User: The target is a DUF6922 domain-containing protein from Chloroflexota.

Target sequence: MDTHLPESAYKYFWDINPAELDVAAHPRYVIERLLEYGDFPELRWLFARFSREEIVGALKRSRTLTLRSANFWSQIFDVSHRQVKCLSKRFQQTQNRIWQR

Starting antibody Fv, numbered sequentially along each chain: VH: EVQLQESGPSLVKPSQTLSLTCSVTGDSITSQHYSWIRKFPGNKLEYMGYINFRGRIHYHPSLKSRISITRDTSKNQHYLQLSSVTTEDTATYYCANIHSGYWGEGTLVTVSA VL: DIVLTQSPATLSVTPGDSVSLSCRASQSVLFFFHWYQQKSHESPRLLIKYATRRESGIPSRFSGSGSGTDFTLSINSVETEDFGMYFCQQMADYPLTFGGGTKLEIK

Predicted structure:
Amino acid sequence: MDTHLPESAYKYFWDINPAELDVAAHPRYVIERLLEYGDFPELRWLFARFSREEIVGALKRSRTLTLRSANFWSQIFDVSHRQVKCLSKRFQQTQNRIWQR
Amino acid sequence: EVQLQESGPSLVKPSQTLSLTCSVTGDSITSQHYSWIRKFPGNKLEYMGYINFRGRIHYHPSLKSRISITRDTSKNQHYLQLSSVTTEDTATYYCANIHSGYWGEGTLVTVSA
Amino acid sequence: DIVLTQSPATLSVTPGDSVSLSCRASQSVLFFFHWYQQKSHESPRLLIKYATRRESGIPSRFSGSGSGTDFTLSINSVETEDFGMYFCQQMADYPLTFGGGTKLEIK
């Protein structure tokens, strides 16, 4: 089971040294980043490395996915918007206040 | 409702550059991935390339030396340019959403002297 | 490249028959797989998205099954408007690829 990112994904992890990231220790961070920014090759790796349950769980709990990405992946996984934190009305209202400051 | 419409010349001479526009209404082109696809005589479909909602572009390797895909987010349009065309580039050209599976009506482009 | 092989190339049937169309991928495409219908002089029409999910507005006689490398489109009781070309597509890896198509025609 891979413990390191594929090199093609490194460009999406600008805030760390991606060669040193332990994927097993930070699954939610890796999943969220690749759902937001990954192209087909990185997404294929993501879906091979993590279970559907792990990926959907990260989608549902995410506080950092954009609305567009959360909506897109909810359609892909056939997950109700009500189950996805980023798509809830309450979360969006809170984020709007924070970012508008 | 999202609608895609291809436009451009229907006849292009060999060695010229084919230029097409995909106009999108009903959604922002920054919300989805878009692709250019062509259908040859004989019903063969070929992916040409795509542009993701962040503007990142990928080309089919066989076309990489002569294809360009660009966009203008203020006009909500994608553009295809294919240089050095031959009669083998005669096809119906489509723009499409990759994941939603919505396609434009297509435009037939004939490459003929 | 991931090669998609559709079979049969042509399928001749009488309205009312039930049919299955096959698409095989040379490598796993997981569920990143669509089925399209294309009639003469029309754009491709999405039938089944992500291997098994029927698109809104598509008649229930259409269904998709399979995952990974082996995919099937089933049409229960073919109607006259169903004749035309059927294509599979994968979007699991670059370049994106299409199958060669199955022509569904009247016997």
């Amino acid at each position: 089971m891979d413990t390191h990112l594929p090199e093609s994904a490194y460009k999406y992890f600008w805030d760390i040294n991606p060669a040193e990231l332990d994927v097993a220790a930070h699954p939610r961070y890796v999943i969220e980043r690749l759902l937001e920014y990954g192209d087909f090759p990185e997404l294929r790796w993501l879906f091979a490395r993590f279970s559907r349950e792990e990926i959907v769980g990260a989608l549902k709990r995410s506080r950092t996915l954009t609305l567009r990405s959360a909506n897109f992946w909810s359609q892909i996984f056939d997950v109700s918007h009500r189950q996805v934190k980023c798509l809830s009305k309450r979360f969006q209202q809170t984020q709007n206040r924070i970012w508008q400051r | 409702e999202v609608q895609l419409q291809e436009s451009g010349p229907s006849l292009v001479k060999p060695s010229q550059t084919l230029s097409l526009t995909c106009s999108v209404t009903g959604d922002s082109i920054t919300s989805q991935h878009y692709s250019w696809i062509r259908k040859f005589p004989g019903n063969k479909l070929e992916y040409m390339g795509y542009i993701n909602f962040r503007g990142r572009i990928h080309y089919h390797p066989s076309l990489k030396s002569r294809i360009s895909i660009t966009r203008d987010t203020s006009k909500n349009q994608h553009y295809l340019q294919l240089s050095s065309v031959t009669t083998e580039d005669t096809a119906t050209y489509y723009c499409a959403n990759i994941h939603s599976g919505y396609w434009g009506e297509g435009t037939l482009v004939t490459v003929s002297a | 490249d991931i090669v998609l092989t559709q079979s049969p190339a042509t399928l001749s049937v009488t309205p009312g028959d039930s049919v299955s169309l096959s698409c095989r991928a040379s490598q796993s495409v997981l569920f990143f797989f669509h089925w399209y219908q294309q009639k003469s002089h029309e754009s491709p029409r999405l039938l089944i998205k992500y291997a098994t999910r029927r698109e809104s507005g598509i008649p229930s006689r259409f269904s998709g099954s399979g995952s990974g490398t082996d995919f099937t489109l089933s049409i229960n009781s073919v109607e006259t408007e169903d004749f035309g070309m059927y294509f599979c597509q994968q979007m699991a890896d670059y370049p994106l690829t299409f199958g060669g198509g199955t022509k569904l025609e009247i016997k």

Reply: None of these binders has been made or tested; all structures and binding effects are predictions.

User: With the starting design as the template, is there any binding penalty from light-chain p.Met91Thr?

Reply: Yes, a predicted penalty, so the template stays. Met91 in CDR-L3 rests against target Phe40, whereas threonine hardly reaches it. A short, polar side chain is probably a poorer neighbour for that ring.

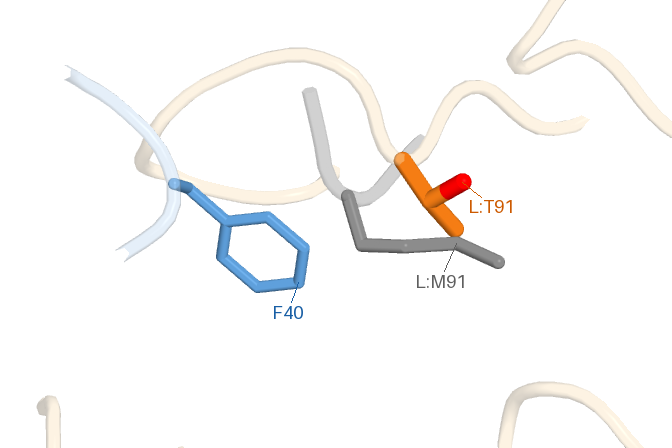
Light-chain p.Met91Thr beside target Phe40, with the old side chain gray, the new one orange and target residues blue. In every panel, a dashed line is a polar contact in that particular model; the text counts only contacts that most of the models share.

User: Classify heavy-chain p.Arg54Ser with light-chain p.Arg53Phe and p.Asp93Lys as affinity-enhancing, affinity-reducing or neutral.

Reply: Strongly affinity-reducing, as predicted, and the template stands. Heavy-chain Arg54 hydrogen-bonds to the target backbone at Glu36 and Tyr37, and light-chain Arg53 does so at Gln75 and Ile76. Neither replacement side chain can do that, and Lys93 might bring positive charge near target Arg44. The variant has no reliable modelled placement, however, and no single change can be blamed.

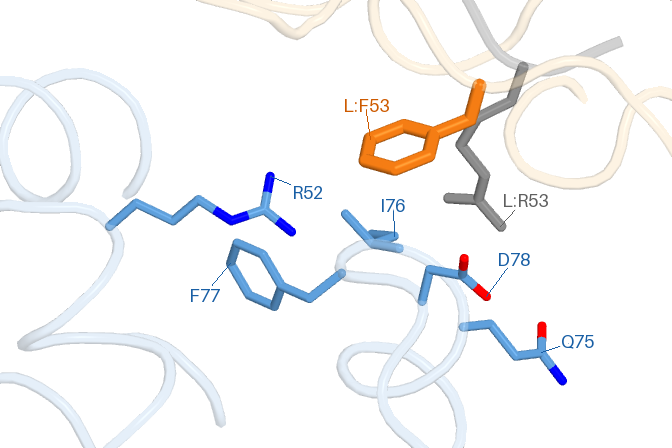
Light-chain p.Arg53Phe with target Arg52, Gln75, Ile76, Phe77 and Asp78.

User: Relative to the template, is light-chain p.Tyr94Thr a tighter or a looser binder?

Reply: Tighter, by prediction, and it becomes the template. Tyr94 in CDR-L3 lies across target Asp39, Phe40 and Pro41, while threonine keeps only Phe40. The smaller residue may fit more easily, but the contacts don't explain the gain.

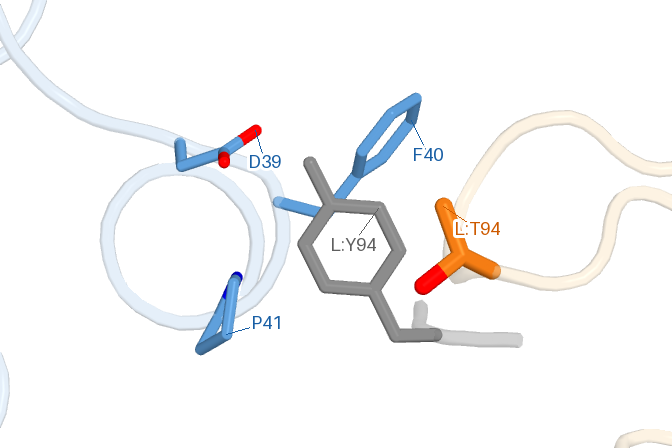
Light-chain p.Tyr94Thr with target Asp39, Phe40 and Pro41.

User: Is binding better after light-chain p.Asp93Pro, or not?

Reply: Not. It is predicted to be far worse, so the change is dropped. In this template, Asp93 forms a salt bridge with target Arg44. Proline still touches that arginine but cannot pair with its charge, and it may also strain CDR-L3.

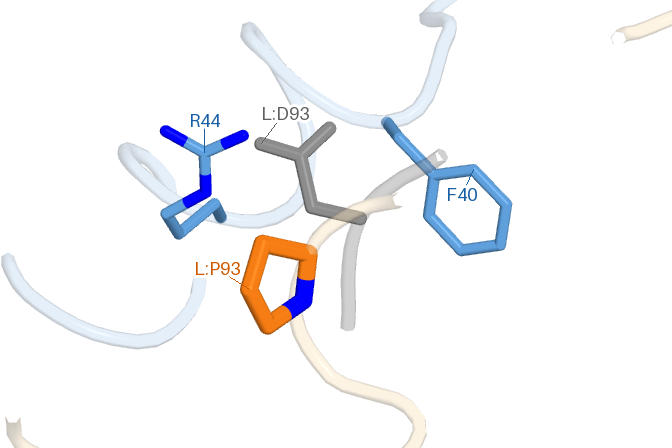
Light-chain p.Asp93Pro with target Phe40 and Arg44.

User: What is your best estimate: does heavy-chain p.Ser100Glu strengthen, weaken or preserve binding?

Reply: Preserves it, by this estimate, so the template keeps serine. Ser100 in CDR-H3 only grazes target Gln75. Glutamate grazes Ile76 as well but finds no charged partner, which suggests a peripheral position.

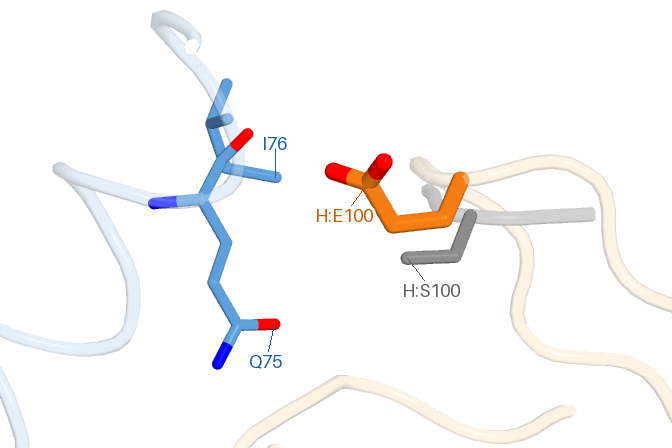
Heavy-chain p.Ser100Glu near target Gln75 and Ile76.

User: Any binding penalty from heavy-chain p.Thr30Ala?

Reply: Essentially none is predicted, and no bonus either; Thr30 stays. This CDR-H1 threonine makes only slight contact with target Arg68 in the template. Alanine hydrogen-bonds to that arginine through its backbone, an interaction that needs no particular side chain.

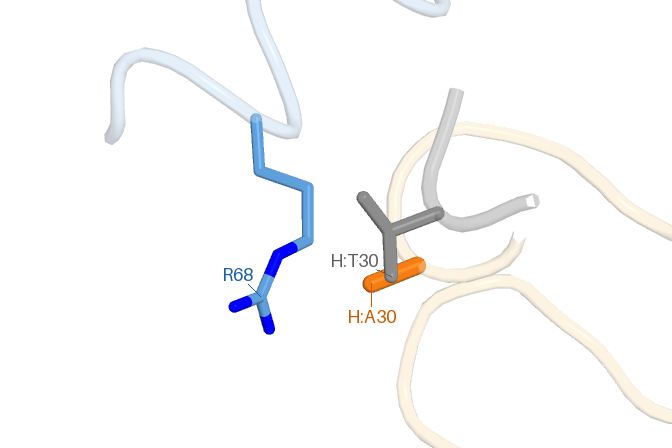
Heavy-chain p.Thr30Ala beside target Arg68.

User: How would you classify the effect of heavy-chain p.Tyr50Trp on affinity?

Reply: Neutral in the prediction, leaving the template as it is. At this CDR-H2 position, tyrosine and tryptophan both sit against target Phe40. The larger ring seems to fit without adding anything.

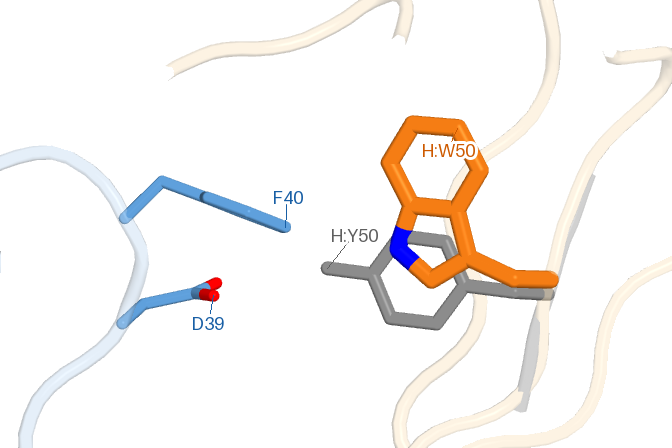
Heavy-chain p.Tyr50Trp with target Asp39 and Phe40.

User: Is a variant with heavy-chain p.His33Trp and p.His99Phe plus light-chain p.Met91Ile tighter or looser?

Reply: It is predicted to be tighter, and all three changes enter the template. His33 in CDR-H1 touches target Phe72, while tryptophan spans Asp39, Phe40, Leu43 and Phe72. In CDR-H3, Phe99 keeps histidine's contacts with target Phe72 and Ile76 and adds Phe40. Light-chain Ile91 only brushes Phe40, as methionine does by this stage. Covering a hydrophobic patch with less polar rings is a plausible explanation, though no change is isolated.

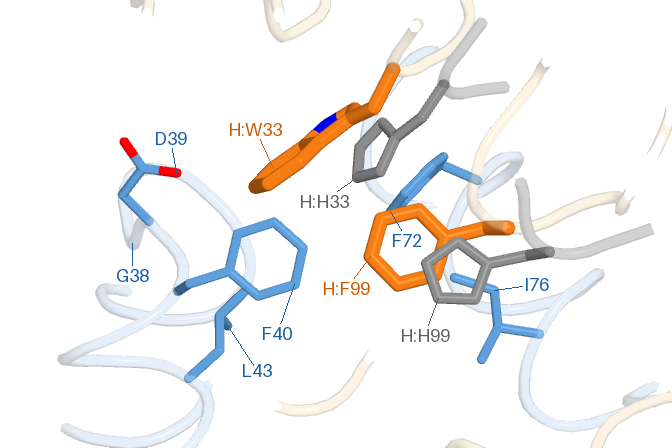
Heavy-chain p.His33Trp and p.His99Phe with target Gly38, Asp39, Phe40, Leu43, Phe72 and Ile76.

User: Is binding better after heavy-chain p.Gln32Ala?

Reply: Not better; it is computed to be about the same, and Gln32 remains. This CDR-H1 glutamine leans on target Phe72 and hydrogen-bonds to Gln75. Alanine gives up the bond and most of the packing, so both appear dispensable.

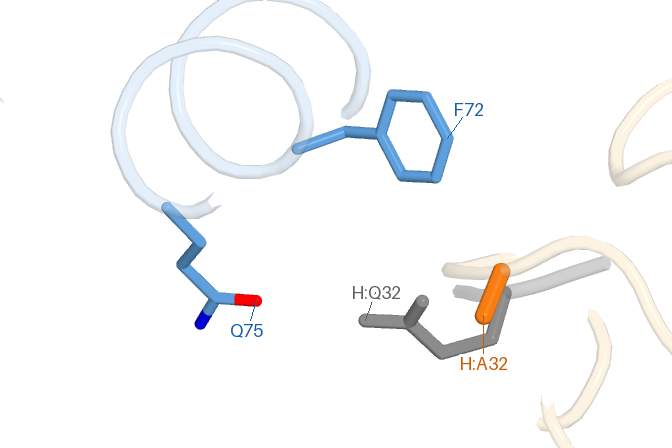
Heavy-chain p.Gln32Ala with target Phe72 and Gln75.

User: Would you estimate that heavy-chain p.Phe53Ser and p.Arg54Tyr with light-chain p.Phe32Leu strengthen, weaken or preserve binding?

Reply: They preserve it, by this estimate, and are not adopted. In CDR-H2, Ser53 loses most of phenylalanine's contact with target Arg68 and Phe72. Tyr54 trades arginine's bonds to the target backbone for hydrogen bonds with Glu36 and Arg68, stays against Tyr37, and removes a positive charge near Arg68. Light-chain Leu32 still meets target Phe47. Gains and losses may cancel.

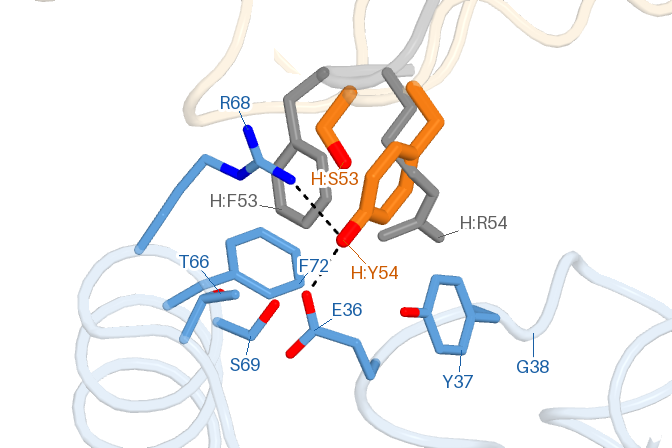
Heavy-chain p.Arg54Tyr and p.Phe53Ser with target Glu36, Tyr37, Gly38, Thr66, Arg68, Ser69 and Phe72.

User: Any penalty from heavy-chain p.Ser31Asn with light-chain p.Gln27Glu and p.Phe32Lys?

Reply: No real penalty or bonus is predicted, so the template holds. Asn31, like serine, just skims target Arg68 and Phe72. In CDR-L1, Glu27 turns a hydrogen bond with target Arg44 into a salt bridge, and Lys32 keeps contact with Phe47, presumably through its carbon chain. Meanwhile, light-chain Arg53 loses a salt bridge to target Asp78, perhaps offsetting the new one.

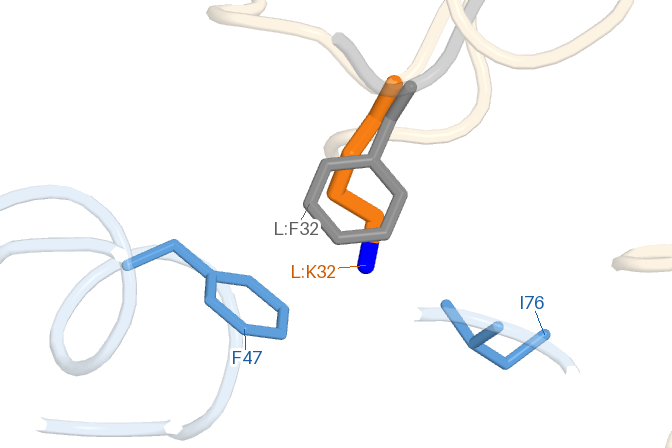
Light-chain p.Phe32Lys with target Phe47 and Ile76.

User: Classify heavy-chain p.Tyr50Phe with light-chain p.Leu30Ile: affinity-enhancing, affinity-reducing or neutral?

Reply: Affinity-reducing in the prediction, by a wide margin, so neither is kept. Heavy-chain Tyr50 hydrogen-bonds to target Asp39 in the current template; phenylalanine lacks the hydroxyl and retains only the Phe40 contact. Ile30 in CDR-L1 stays against target Phe47 and adds Ala48. Leaving Asp39 without that partner may be costly, but this step cannot separate the two changes.

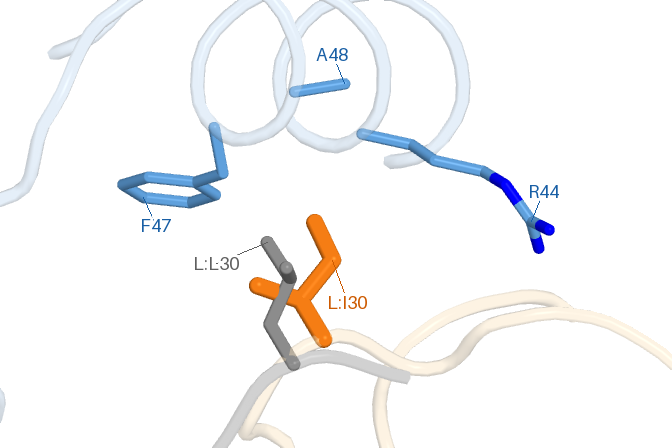
Light-chain p.Leu30Ile with target Arg44, Phe47 and Ala48.

User: Is heavy-chain p.Tyr50Val with light-chain p.Leu30Trp and p.Thr94Arg tighter or looser than the template?

Reply: Neither; predicted affinity roughly matches, and the template is retained. Val50 also loses the bond to target Asp39, but here heavy-chain His58 supplies one. Trp30 spreads over target Arg44, Phe47 and Ala48 and hydrogen-bonds to the Phe47 backbone, while Arg94 reaches Pro41 as well as Phe40. These additions may compensate, so the Tyr50 hydroxyl is not always required.

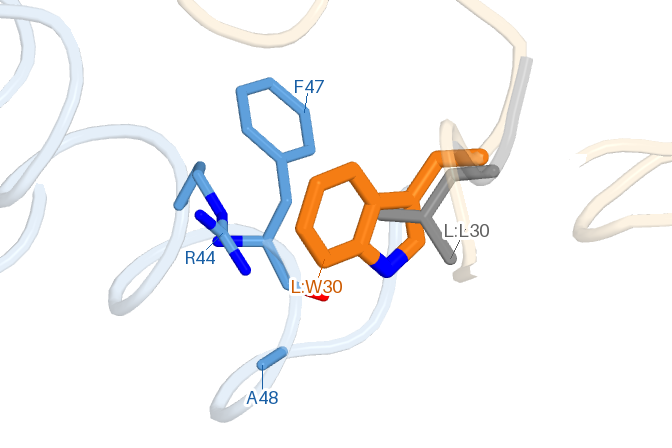
Light-chain p.Leu30Trp with target Arg44, Phe47 and Ala48.

User: Is binding better or not after heavy-chain p.Phe53Glu with light-chain p.Phe31Leu and p.Tyr50Ser?

Reply: Not. It is modelled as much worse, and the changes are set aside. Glu53 leaves target Arg68 and Phe72 and ends up just brushing the like-charged Glu36. Light-chain Leu31 and Ser50, in CDR-L1 and CDR-L2, lose the rings' contacts with target Phe77 and Ile76, respectively. Heavy-chain Arg56 also loses its salt bridge to target Asp39. The combined loss of hydrophobic cover probably matters, though the shares are unknown.

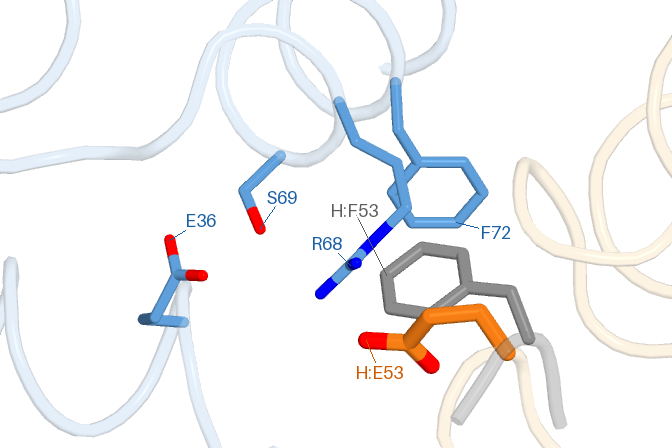
Heavy-chain p.Phe53Glu with target Glu36, Arg68, Ser69 and Phe72.

User: What is your best estimate for binding after heavy-chain p.Trp33Tyr with light-chain p.Phe31Gly and p.Pro95Thr?

Reply: It weakens, by this estimate, so the template stays. Tyr33 hydrogen-bonds to target Asp39 and keeps Phe40 and Phe72, but misses Leu43. Gly31 lets go of target Phe77, and light-chain Tyr50 and Arg53 lose their hold on Ile76. Neither residue at light-chain 95 makes lasting contact. Reduced packing again seems the likeliest cause.

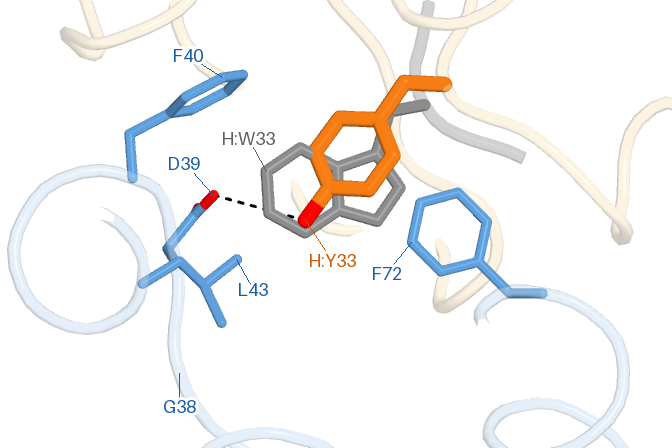
Heavy-chain p.Trp33Tyr with target Gly38, Asp39, Phe40, Leu43 and Phe72.

User: Any binding penalty from heavy-chain p.Phe53Met with light-chain p.Pro95Val?

Reply: None; it's a predicted bonus, and both join the template. Met53 meets target Arg68 and Phe72 just as phenylalanine does, and Val95 in CDR-L3, like proline, has no stable target contact. Elsewhere, heavy-chain Thr30 gains a hydrogen bond to target Arg68 and Arg54 settles against Glu36, while light-chain Asp93 and Thr94 lose some packing. The loops may be adjusting favorably, but neither change can take the credit alone.

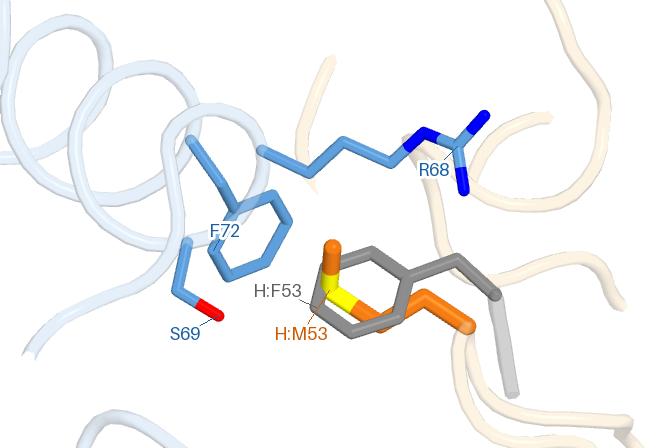
Heavy-chain p.Phe53Met with target Arg68, Ser69 and Phe72.

User: Classify the effect on affinity of heavy-chain p.Gln32Lys with light-chain p.Leu30Gly.

Reply: Neutral, as computed, so neither is carried forward. Lys32 lies against target Phe72 as glutamine does. Gly30 gives up target Phe47, while heavy-chain Asn52 gains a hydrogen bond to Asp39. Either the leucine contributes little or its loss is offset.

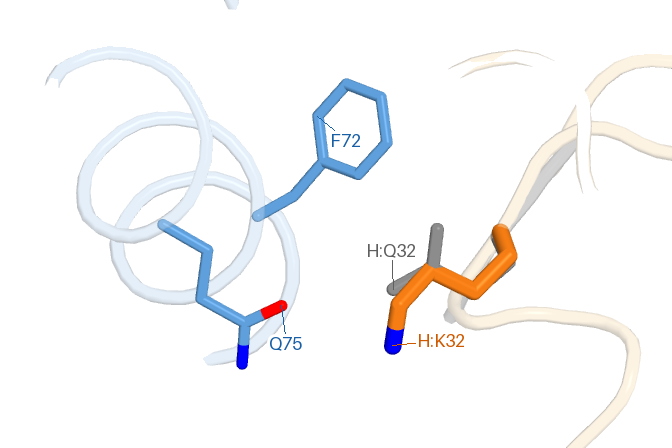
Heavy-chain p.Gln32Lys with target Phe72 and Gln75.

User: Which design is best overall?

Reply: The current template, which carries heavy-chain p.His33Trp, p.Phe53Met and p.His99Phe and light-chain p.Met91Ile, p.Tyr94Thr and p.Pro95Val. It is predicted to bind far better than the start, with a confidently modelled interface.

Final sequence: VH: EVQLQESGPSLVKPSQTLSLTCSVTGDSITSQWYSWIRKFPGNKLEYMGYINMRGRIHYHPSLKSRISITRDTSKNQHYLQLSSVTTEDTATYYCANIFSGYWGEGTLVTVSA VL: DIVLTQSPATLSVTPGDSVSLSCRASQSVLFFFHWYQQKSHESPRLLIKYATRRESGIPSRFSGSGSGTDFTLSINSVETEDFGMYFCQQIADTVLTFGGGTKLEIK

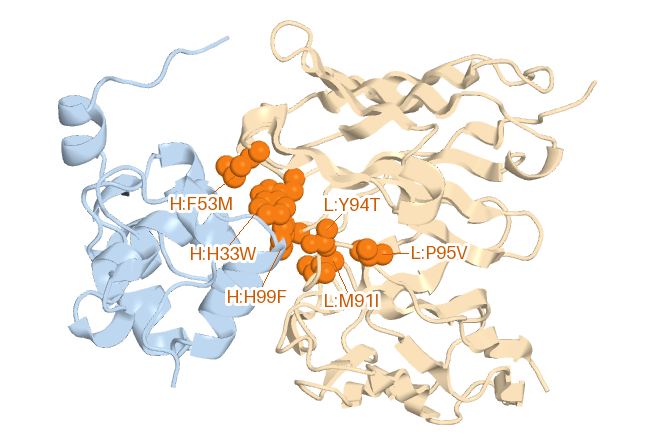
The final complex, with the target pale blue, the binder pale orange and side chains that differ from the start as orange spheres.

User: What does this target want from a binder?

Reply: The predictions favor broad hydrophobic cover of target Phe40, Leu43, Phe72 and Ile76, supplied by heavy-chain Trp33 and Phe99, with Met53 reaching Phe72. Light-chain Phe31 and Tyr50 extend that cover over target Phe77 and Ile76, and Leu96 meets Phe40. Nearby, light-chain 91 does better with methionine than threonine, and 94 with threonine than tyrosine.

They also favor polar partners around that patch: heavy-chain Tyr50 and Arg56 for target Asp39, a long hydrogen-bonding residue at heavy-chain 54 for Glu36, light-chain Arg53 for the Gln75 and Ile76 backbone, and light-chain Gln27, Ser28 and Asp93 around Arg44. Heavy-chain 30, 32 and 100 look tolerant, and light-chain 30 and 32, by target Phe47, accept varied residues in some combinations.

The clearest thing to avoid is proline at light-chain 93. On the weaker evidence of combined changes, the predictions also disfavor shrinking light-chain Phe31, placing an acid at heavy-chain 53, stripping both heavy-chain Arg54 and light-chain Arg53, and taking a hydrogen-bond partner from target Asp39 without supplying another.